# Mutating a minibinder against AseR

The target was the bacterial HTH-type transcriptional repressor AseR.

Target sequence: MAHITFTETVTIHQALSDPLRILIMRLLMERELCVCELVRALEEPQYKVSRHLAVLKNAGLVRDWREGTWMHYELAPTLPETWMAALRALMAVWDTQTEIQATLWRLHQRADRKPGEAVGCCKE

Starting binder: SALAAAAYALAVFLPELFEEILRRTKDGSLRKILLTAKAAVKKQMQQSRETNKLWEEVEKKGGNSPEVKKERAELRAKQRAILRGA

Folding the sequences together gives this model.
């Protein structure tokens, strides 16, 4: 079981104290995403999304991996159970916000992507 | 429901206050909501701990063989289900 320190807890709260990082976290709670999918749903430039992803990664909330030539992001695989509970509770609050609802809607505009289809950030 | 979501959040963020409210709540309907929230938090935490152990085992294997990729995909789906309360 992963146990996090008080200092790590403060770092997580600092990482979540930004509107774009909250939006990124909410999207990654839906599924793993490549940076292009995040840029598209967030309607923010890639350099800005990548900078915020680095902050979330440093806080231990997300991780990246490479599939071929594309970088993917996901919630950290071994988030402590207390933080999983906290994120689920926060999701209920976040989902009341119009900004969150709009961002999720834009993510789901690719709903006709076939299951198992390779994630192509450049398929635009 | 909004009340169920609030009860869940209270149980997560202020567990001692949650238990005091539960102890003082005599109304059967509200008490049932509180007990349901308590059970949901316990279930979610148990599922998260179990999934984390499996993630640790998969990450010890490492690599990107088709079998490891499949295991990771299954664990991602479990993580999403835990966040949704399934």
């Amino acid at each position: 079981m992963a146990h996090i320190t008080f200092t790590e807890t403060v770092t997580i709260h600092q990482a979540l104290s930004d509107p774009l990082r909250i939006l990124i976290m909410r999207l990654l709670m839906e599924r793993e995403l490549c940076v292009c999918e995040l840029v598209r749903a967030l309607e923010e430039p890639q350099y800005k999304v990548s900078r915020h992803l680095a902050v979330l990664k440093n806080a231990g909330l997300v991780r990246d991996w490479r599939e071929g030539t594309w970088m993917h992001y996901e919630l950290a695989p071994t988030l402590p159970e207390t933080w999983m509970a906290a994120l689920r509770a926060l999701m209920a609050v976040w989902d009341t916000q119009t900004e969150i609802q709009a961002t999720l809607w834009r993510l789901h505009q690719r709903a006709d992507r076939k299951p198992g289809e390779a994630v192509g950030c450049c398929k635009e | 429901s909004a009340l169920a979501a609030a009860a869940y959040a209270l149980a997560v963020f202020l567990p001692e206050l949650f238990e005091e409210i539960l102890r003082r709540t005599k109304d059967g309907s509200l008490r049932k909501i509180l007990l349901t929230a308590k059970a949901a938090v316990k279930k979610q935490m148990q599922q998260s701990r179990e999934t984390n152990k499996l993630w640790e085992e998969v990450e010890k294997k490492g690599g990107n063989s088709p079998e490891v990729k499949k295991e990771r995909a299954e664990l991602r789906a479990k993580q999403r289900a835990i966040l949704r309360g399934a």

All structures were modelled, and each effect on binding was judged by a computed score rather than measured.

## Step 1: Y8→F/S48→T/A73→E

Y8→F/S48→T/A73→E gave a predicted gain and became the reference, the design on which further mutations were made. In helix 1, F8 still lay against target R88 and A89, and in helix 3, T48 still met target E81 and M84. E73 brought helix 4 near the like charge of target E32, while binder Q44 gained hydrogen bonds to target R88 and the M84 backbone. No single mutation could be credited.

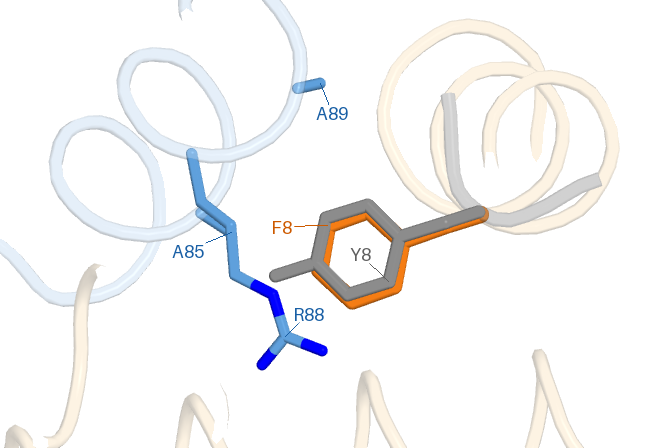
Y8→F, with the old side chain gray, the new one orange and target A85, R88 and A89 blue. Dashes in these pictures mark polar contacts in a single prediction; the description keeps to bonds found in a majority of the models.

## Step 2: R76→E

The calculation strongly disfavored R76→E. This helix 4 arginine had rested on target W65 and formed a salt bridge with target E74, despite nearby target R63. The variant could not be placed reliably, possibly because reversing the charge turned that bridge into repulsion.

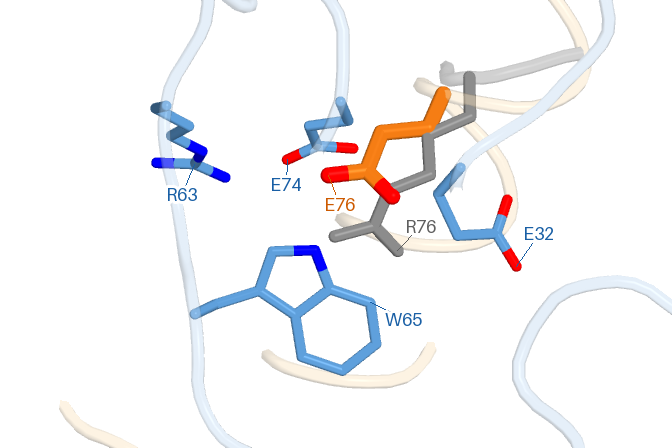
R76→E overlaid on the earlier pose, with target E32, R63, W65 and E74.

## Step 3: F13→A/Q44→D/N52→Q

A large predicted loss followed F13→A/Q44→D/N52→Q. Alanine gave up the ring's contacts with target A86, A89 and L90. D44 traded packing and hydrogen bonds for a salt bridge to target R88, and Q52 kept the hydrogen bond to the target L79 backbone but left T78. The lost packing probably outweighed the new charge pair.

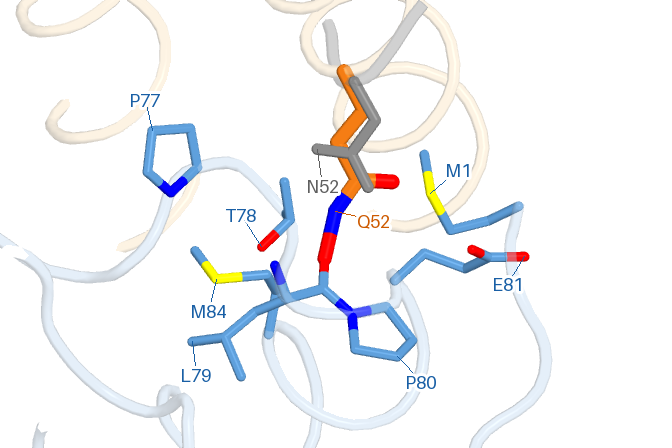
N52→Q near target P77, T78, L79 and P80.

## Step 4: F13→S/Q44→Y

F13→S/Q44→Y was far inferior by the score. No dependable binding geometry emerged, leaving the new contacts unknown. As in step 3, a small residue had replaced the ring covering target A86, A89 and L90, but position 44 had also changed both times, so the cause stayed open.

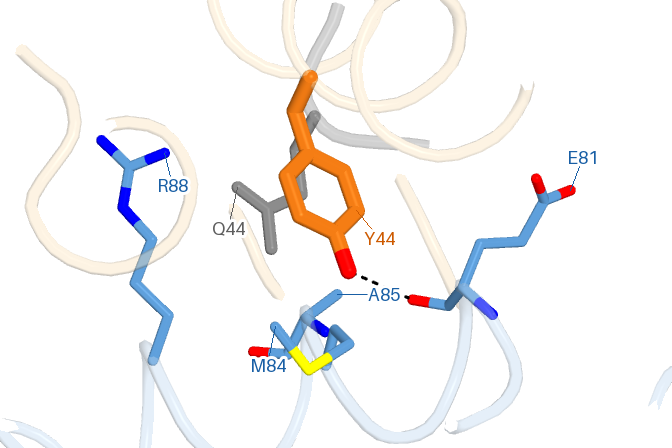
Q44→Y with target E81, M84, A85 and R88.

## Step 5: R84→I

For R84→I, at the end of helix 4, the predicted effect was negative. Isoleucine reached target M91 but gave up the salt bridge to target E30, and binder R80 lost its bridge to target E32. This acidic edge seemed better served by a positive charge.

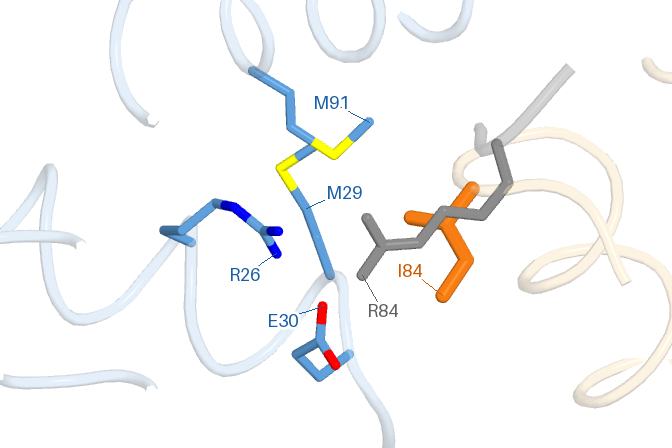
R84→I with target R26, M29, E30 and M91.

## Step 6: W55→Y

W55→Y in helix 3 produced a predicted loss. Tyrosine stayed against target P77 and T78 but hydrogen-bonded to target R63 instead of the P77 backbone, and binder E59 lost its salt bridge to that arginine. The larger indole may have fitted this loop better.

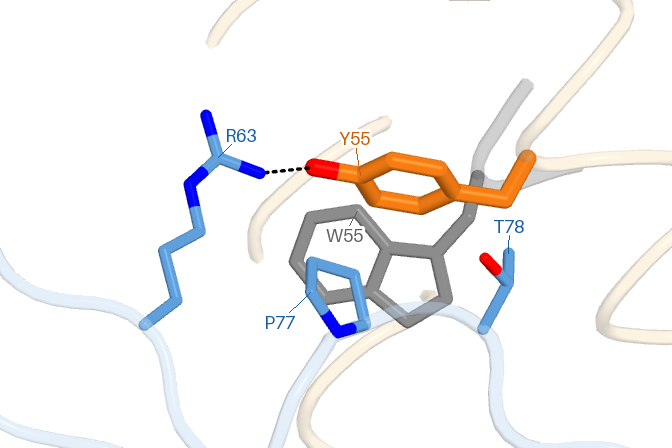
W55→Y beside target R63, P77 and T78.

## Step 7: Q44→M

Q44→M was favored by the calculation and became the reference. Methionine gave up the hydrogen bonds to target R88 and the M84 backbone, and lay across target M84, A85 and R88. The backbone of binder I82 now bonded to target R88. A flexible nonpolar chain apparently suited this helical surface better than an amide.

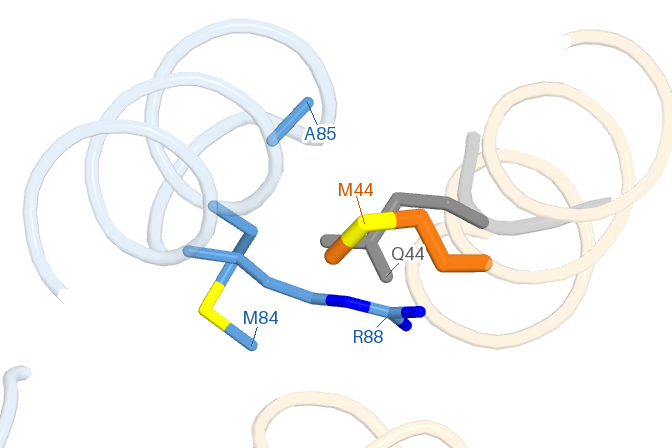
Q44→M with target M84, A85 and R88.

## Step 8: V12→Y/G85→N

The predicted effect of V12→Y/G85→N was strongly negative. Valine had touched target A85; tyrosine also reached target T82 and hydrogen-bonded to E81. Near the binder's end, the N85 backbone bonded to target R88. However, binder F8 and F13 both left target A89, suggesting that the added bulk displaced helix 1.

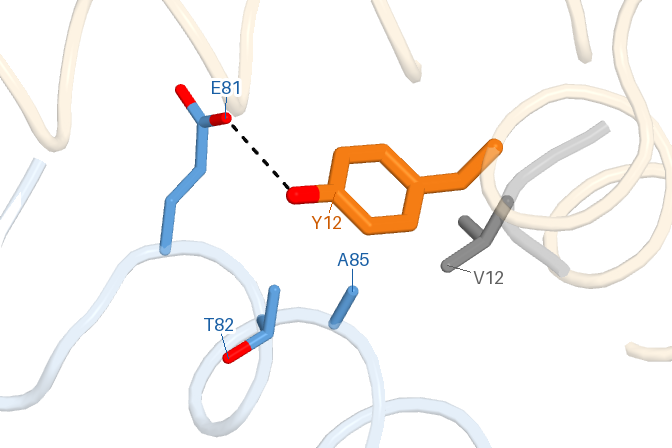
V12→Y with target E81, T82 and A85, the old binder overlaid on the new pose.

## Step 9: F8→K

F8→K caused a large predicted loss. The ring had rested on target R88 and A89, whereas lysine found no lasting contact. A positive side chain was probably a poor substitute for a flat nonpolar one beside an arginine.

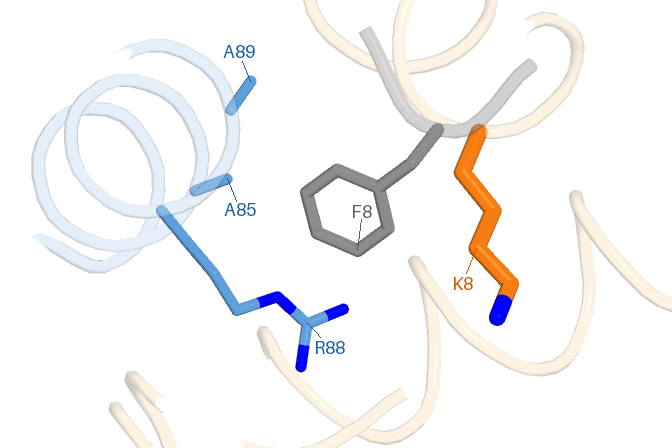
F8→K with target A85, R88 and A89.

## Step 10: R49→L/W55→Q

By the score, R49→L/W55→Q was inferior to the reference. L49 still touched target E81 but could not form the salt bridge. Q55 met target P77 and T78, though with a smaller side chain than tryptophan. Either helix 3 mutation could have been responsible.

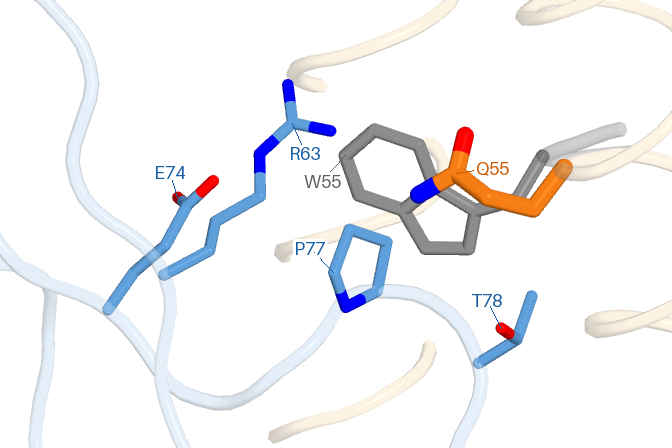
W55→Q near target R63, E74, P77 and T78.

## Step 11: F8→L/M44→Q/T48→Q

F8→L/M44→Q/T48→Q was heavily disfavored by the calculation. L8 only grazed target A89, while Q48 kept threonine's partners, target E81 and M84. Q44 reversed step 7, exchanging packing on target M84 for a bond to its backbone. Poorer nonpolar coverage at positions 8 and 44 was a likely cause.

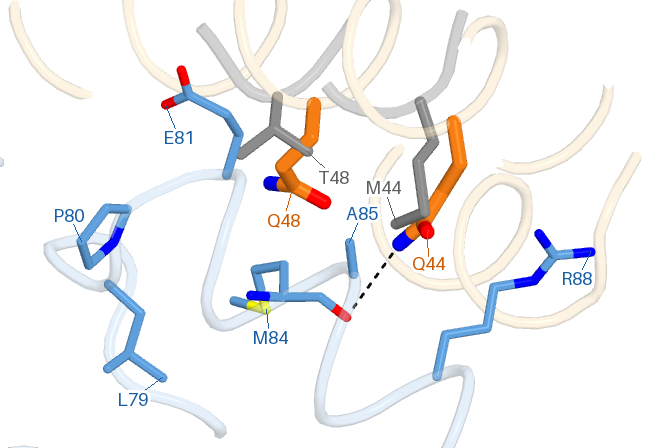
M44→Q/T48→Q with target E81, M84, A85 and R88.

## Step 12: F8→V/L83→F

F8→V/L83→F led to a large predicted loss. In helix 4, F83 extended leucine's contacts with target M29 and M84 to L75, L87 and R88, but V8 lost its hold on the target. Either the new packing failed to compensate or the larger ring carried its own cost.

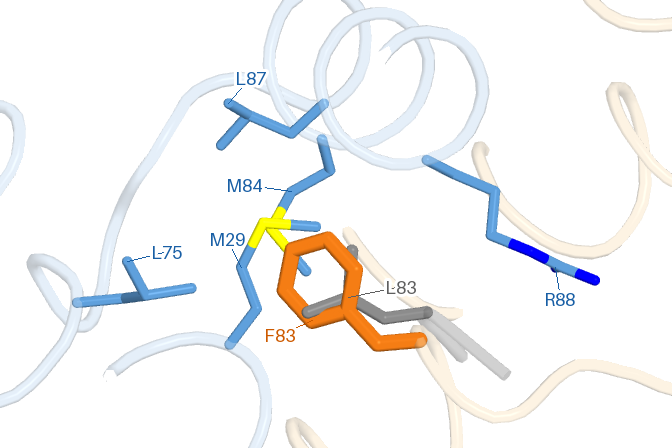
L83→F among target M29, L75, M84, L87 and R88.

## Step 13: F8→V/N52→K

With F8→V/N52→K, the predicted effect was sharply negative. V8 scarcely reached target A89. K52 stayed on target T78 but lost the hydrogen bond to the L79 backbone, and binder Q79 lost its bond to the target A76 backbone. Both the helix packing and the grip on the target loop appeared to suffer.

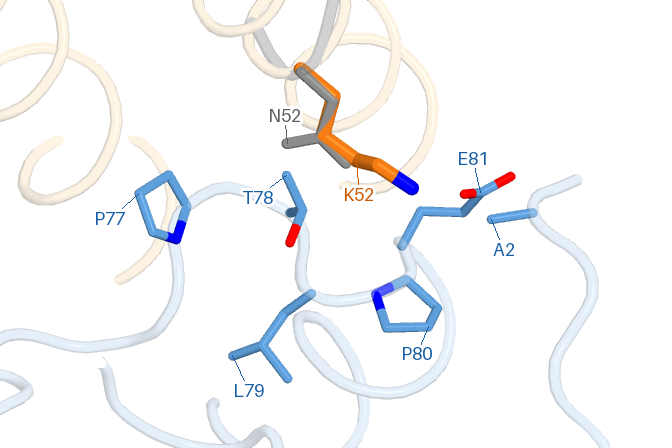
N52→K near target P77, T78, L79 and P80.

## Step 14: F8→I/E59→M/K69→E

F8→I/E59→M/K69→E proved far inferior by the score. I8 merely brushed target R88. M59 exchanged the salt bridge with target R63 for contact with target P77, and position 69 lost its marginal contact with target E67.

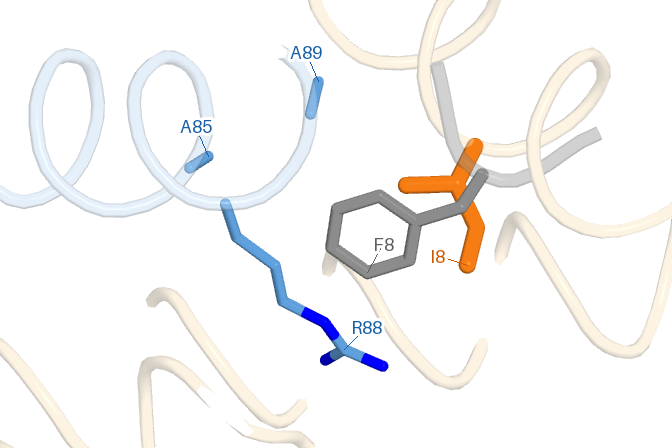
F8→I with target A85, R88 and A89.

## Step 15: F8→I

F8→I alone gave a predicted loss. Isoleucine again hardly met target R88, and binder M44 slipped off target M84, so hydrophobicity without the ring's reach seemed insufficient. The milder outcome suggested that E59→M, K69→E or both had added to the cost in step 14.

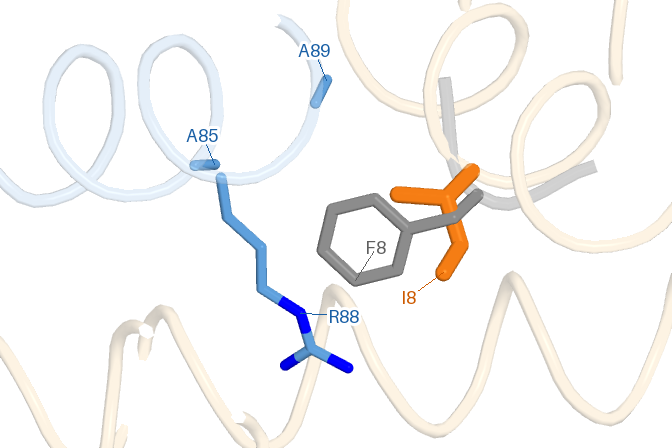
The single mutation F8→I beside target A85, R88 and A89.

## Step 16: N52→F/E59→R/R80→E

The calculation strongly disfavored N52→F/E59→R/R80→E. The binder's placement was too uncertain to assign contacts. Plausibly, F52 could not replace the hydrogen bond to the target L79 backbone, R59 repelled target R63, and E80 was ill suited to the acidic region around target E30.

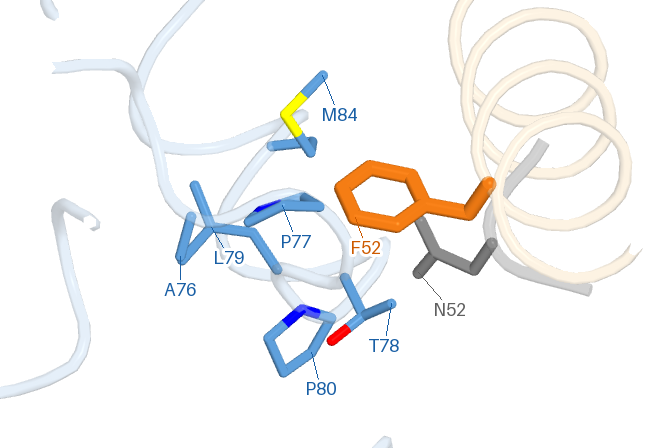
N52→F overlaid on the earlier pose, with target P77, T78, L79 and M84.

## Step 17: F13→L/R72→F/I82→V

A large predicted loss accompanied F13→L/R72→F/I82→V. The model settled on no reliable arrangement. Smaller side chains may have thinned the packing of position 13 on target A86 and A89, and of position 82 on target M84. Any benefit from removing the like charge of R72 near target R63 was hidden.

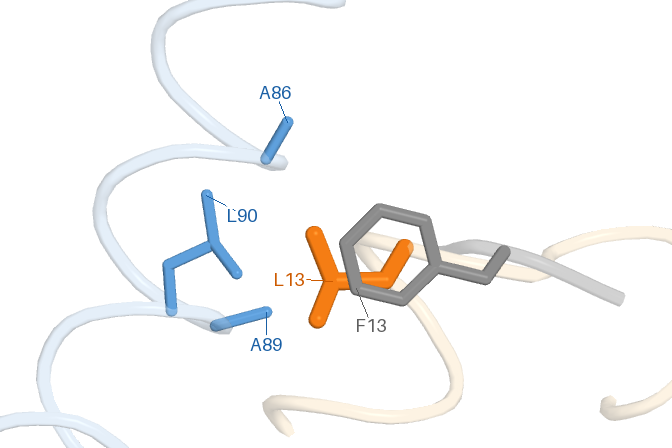
F13→L overlaid on the earlier pose, with target A86, A89 and L90.

## Step 18: A11→V/K26→S

A11→V/K26→S was superior by the score and became the reference. V11 reached target M1, where alanine had made no stable contact; loop position 26 stayed off the interface. Binder V12 gained contact with target A86, and binder W55 with target T78. Broader helix 1 packing was a plausible reason, although neither mutation was tried alone.

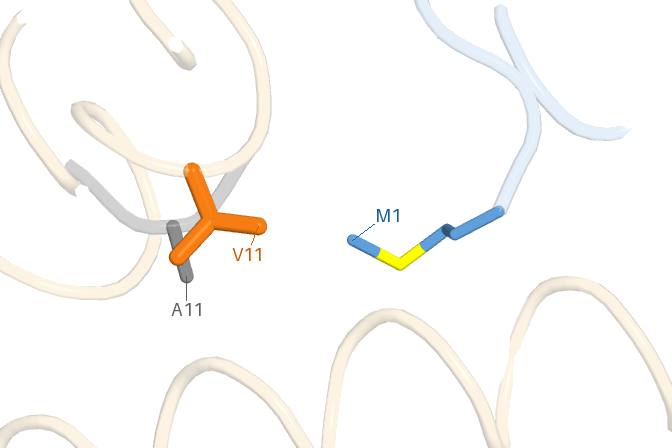
A11→V beside target M1.

## Step 19: L10→I/M45→Q/T51→V

The predicted effect of L10→I/M45→Q/T51→V was negative. Methionine had spanned target A2, E81 and T82, of which glutamine kept only E81. That may have explained the loss, though positions 10 and 51, without steady target contacts before or after, could have acted through the binder's fold.

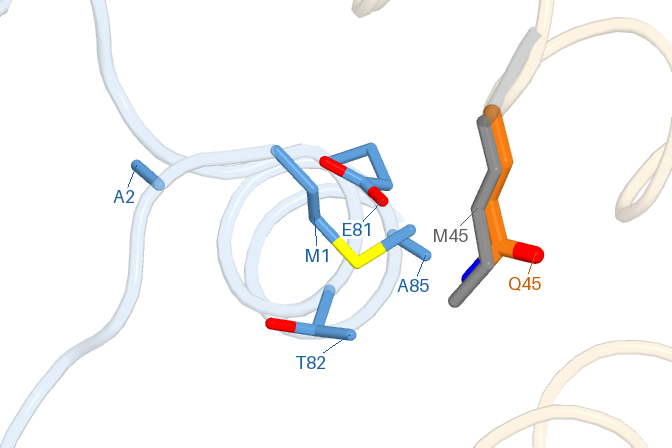
M45→Q with target M1, A2, E81, T82 and A85.

## The resulting design

The best design came from step 18 and carried Y8→F/A11→V/K26→S/Q44→M/S48→T/A73→E. It was far superior to the start by the score, with a confidently predicted interface.

Final binder: SALAAAAFALVVFLPELFEEILRRTSDGSLRKILLTAKAAVKKMMQQTRETNKLWEEVEKKGGNSPEVKKEREELRAKQRAILRGA

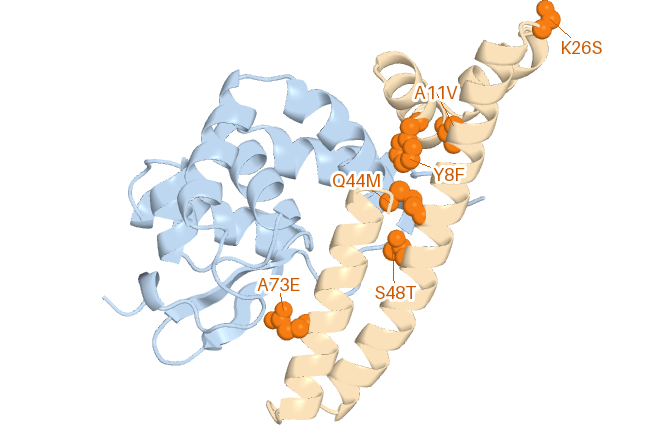
The final complex, with the target pale blue, the binder pale orange and side chains changed from the start as orange spheres.

## What AseR wants from a binder

The predictions favored nonpolar coverage of the target helix from E81 to L90. On the binder, that meant phenylalanine at 8 and 13, a compact valine at 12 and methionine at 44 and 45, with I82 and L83 against target M84 and V11 on target M1. Single mutations supported F8 and M44; the other preferences rested on combined changes.

Around this patch, the favored design met the target's A76–L79 backbone with hydrogen bonds from binder N52, W55 and Q79. It also paired charges: binder R49 with target E81, E59 with target R63, R76 with target E74 and R80 with target E32.

The calculation disfavored lysine or isoleucine at binder position 8, tyrosine at 55, glutamate at 76 and isoleucine in place of R84. It also disfavored combinations that shrank F13, enlarged V12 or replaced N52. New contacts elsewhere did not rescue any variant that loosened the aromatic packing on target A89.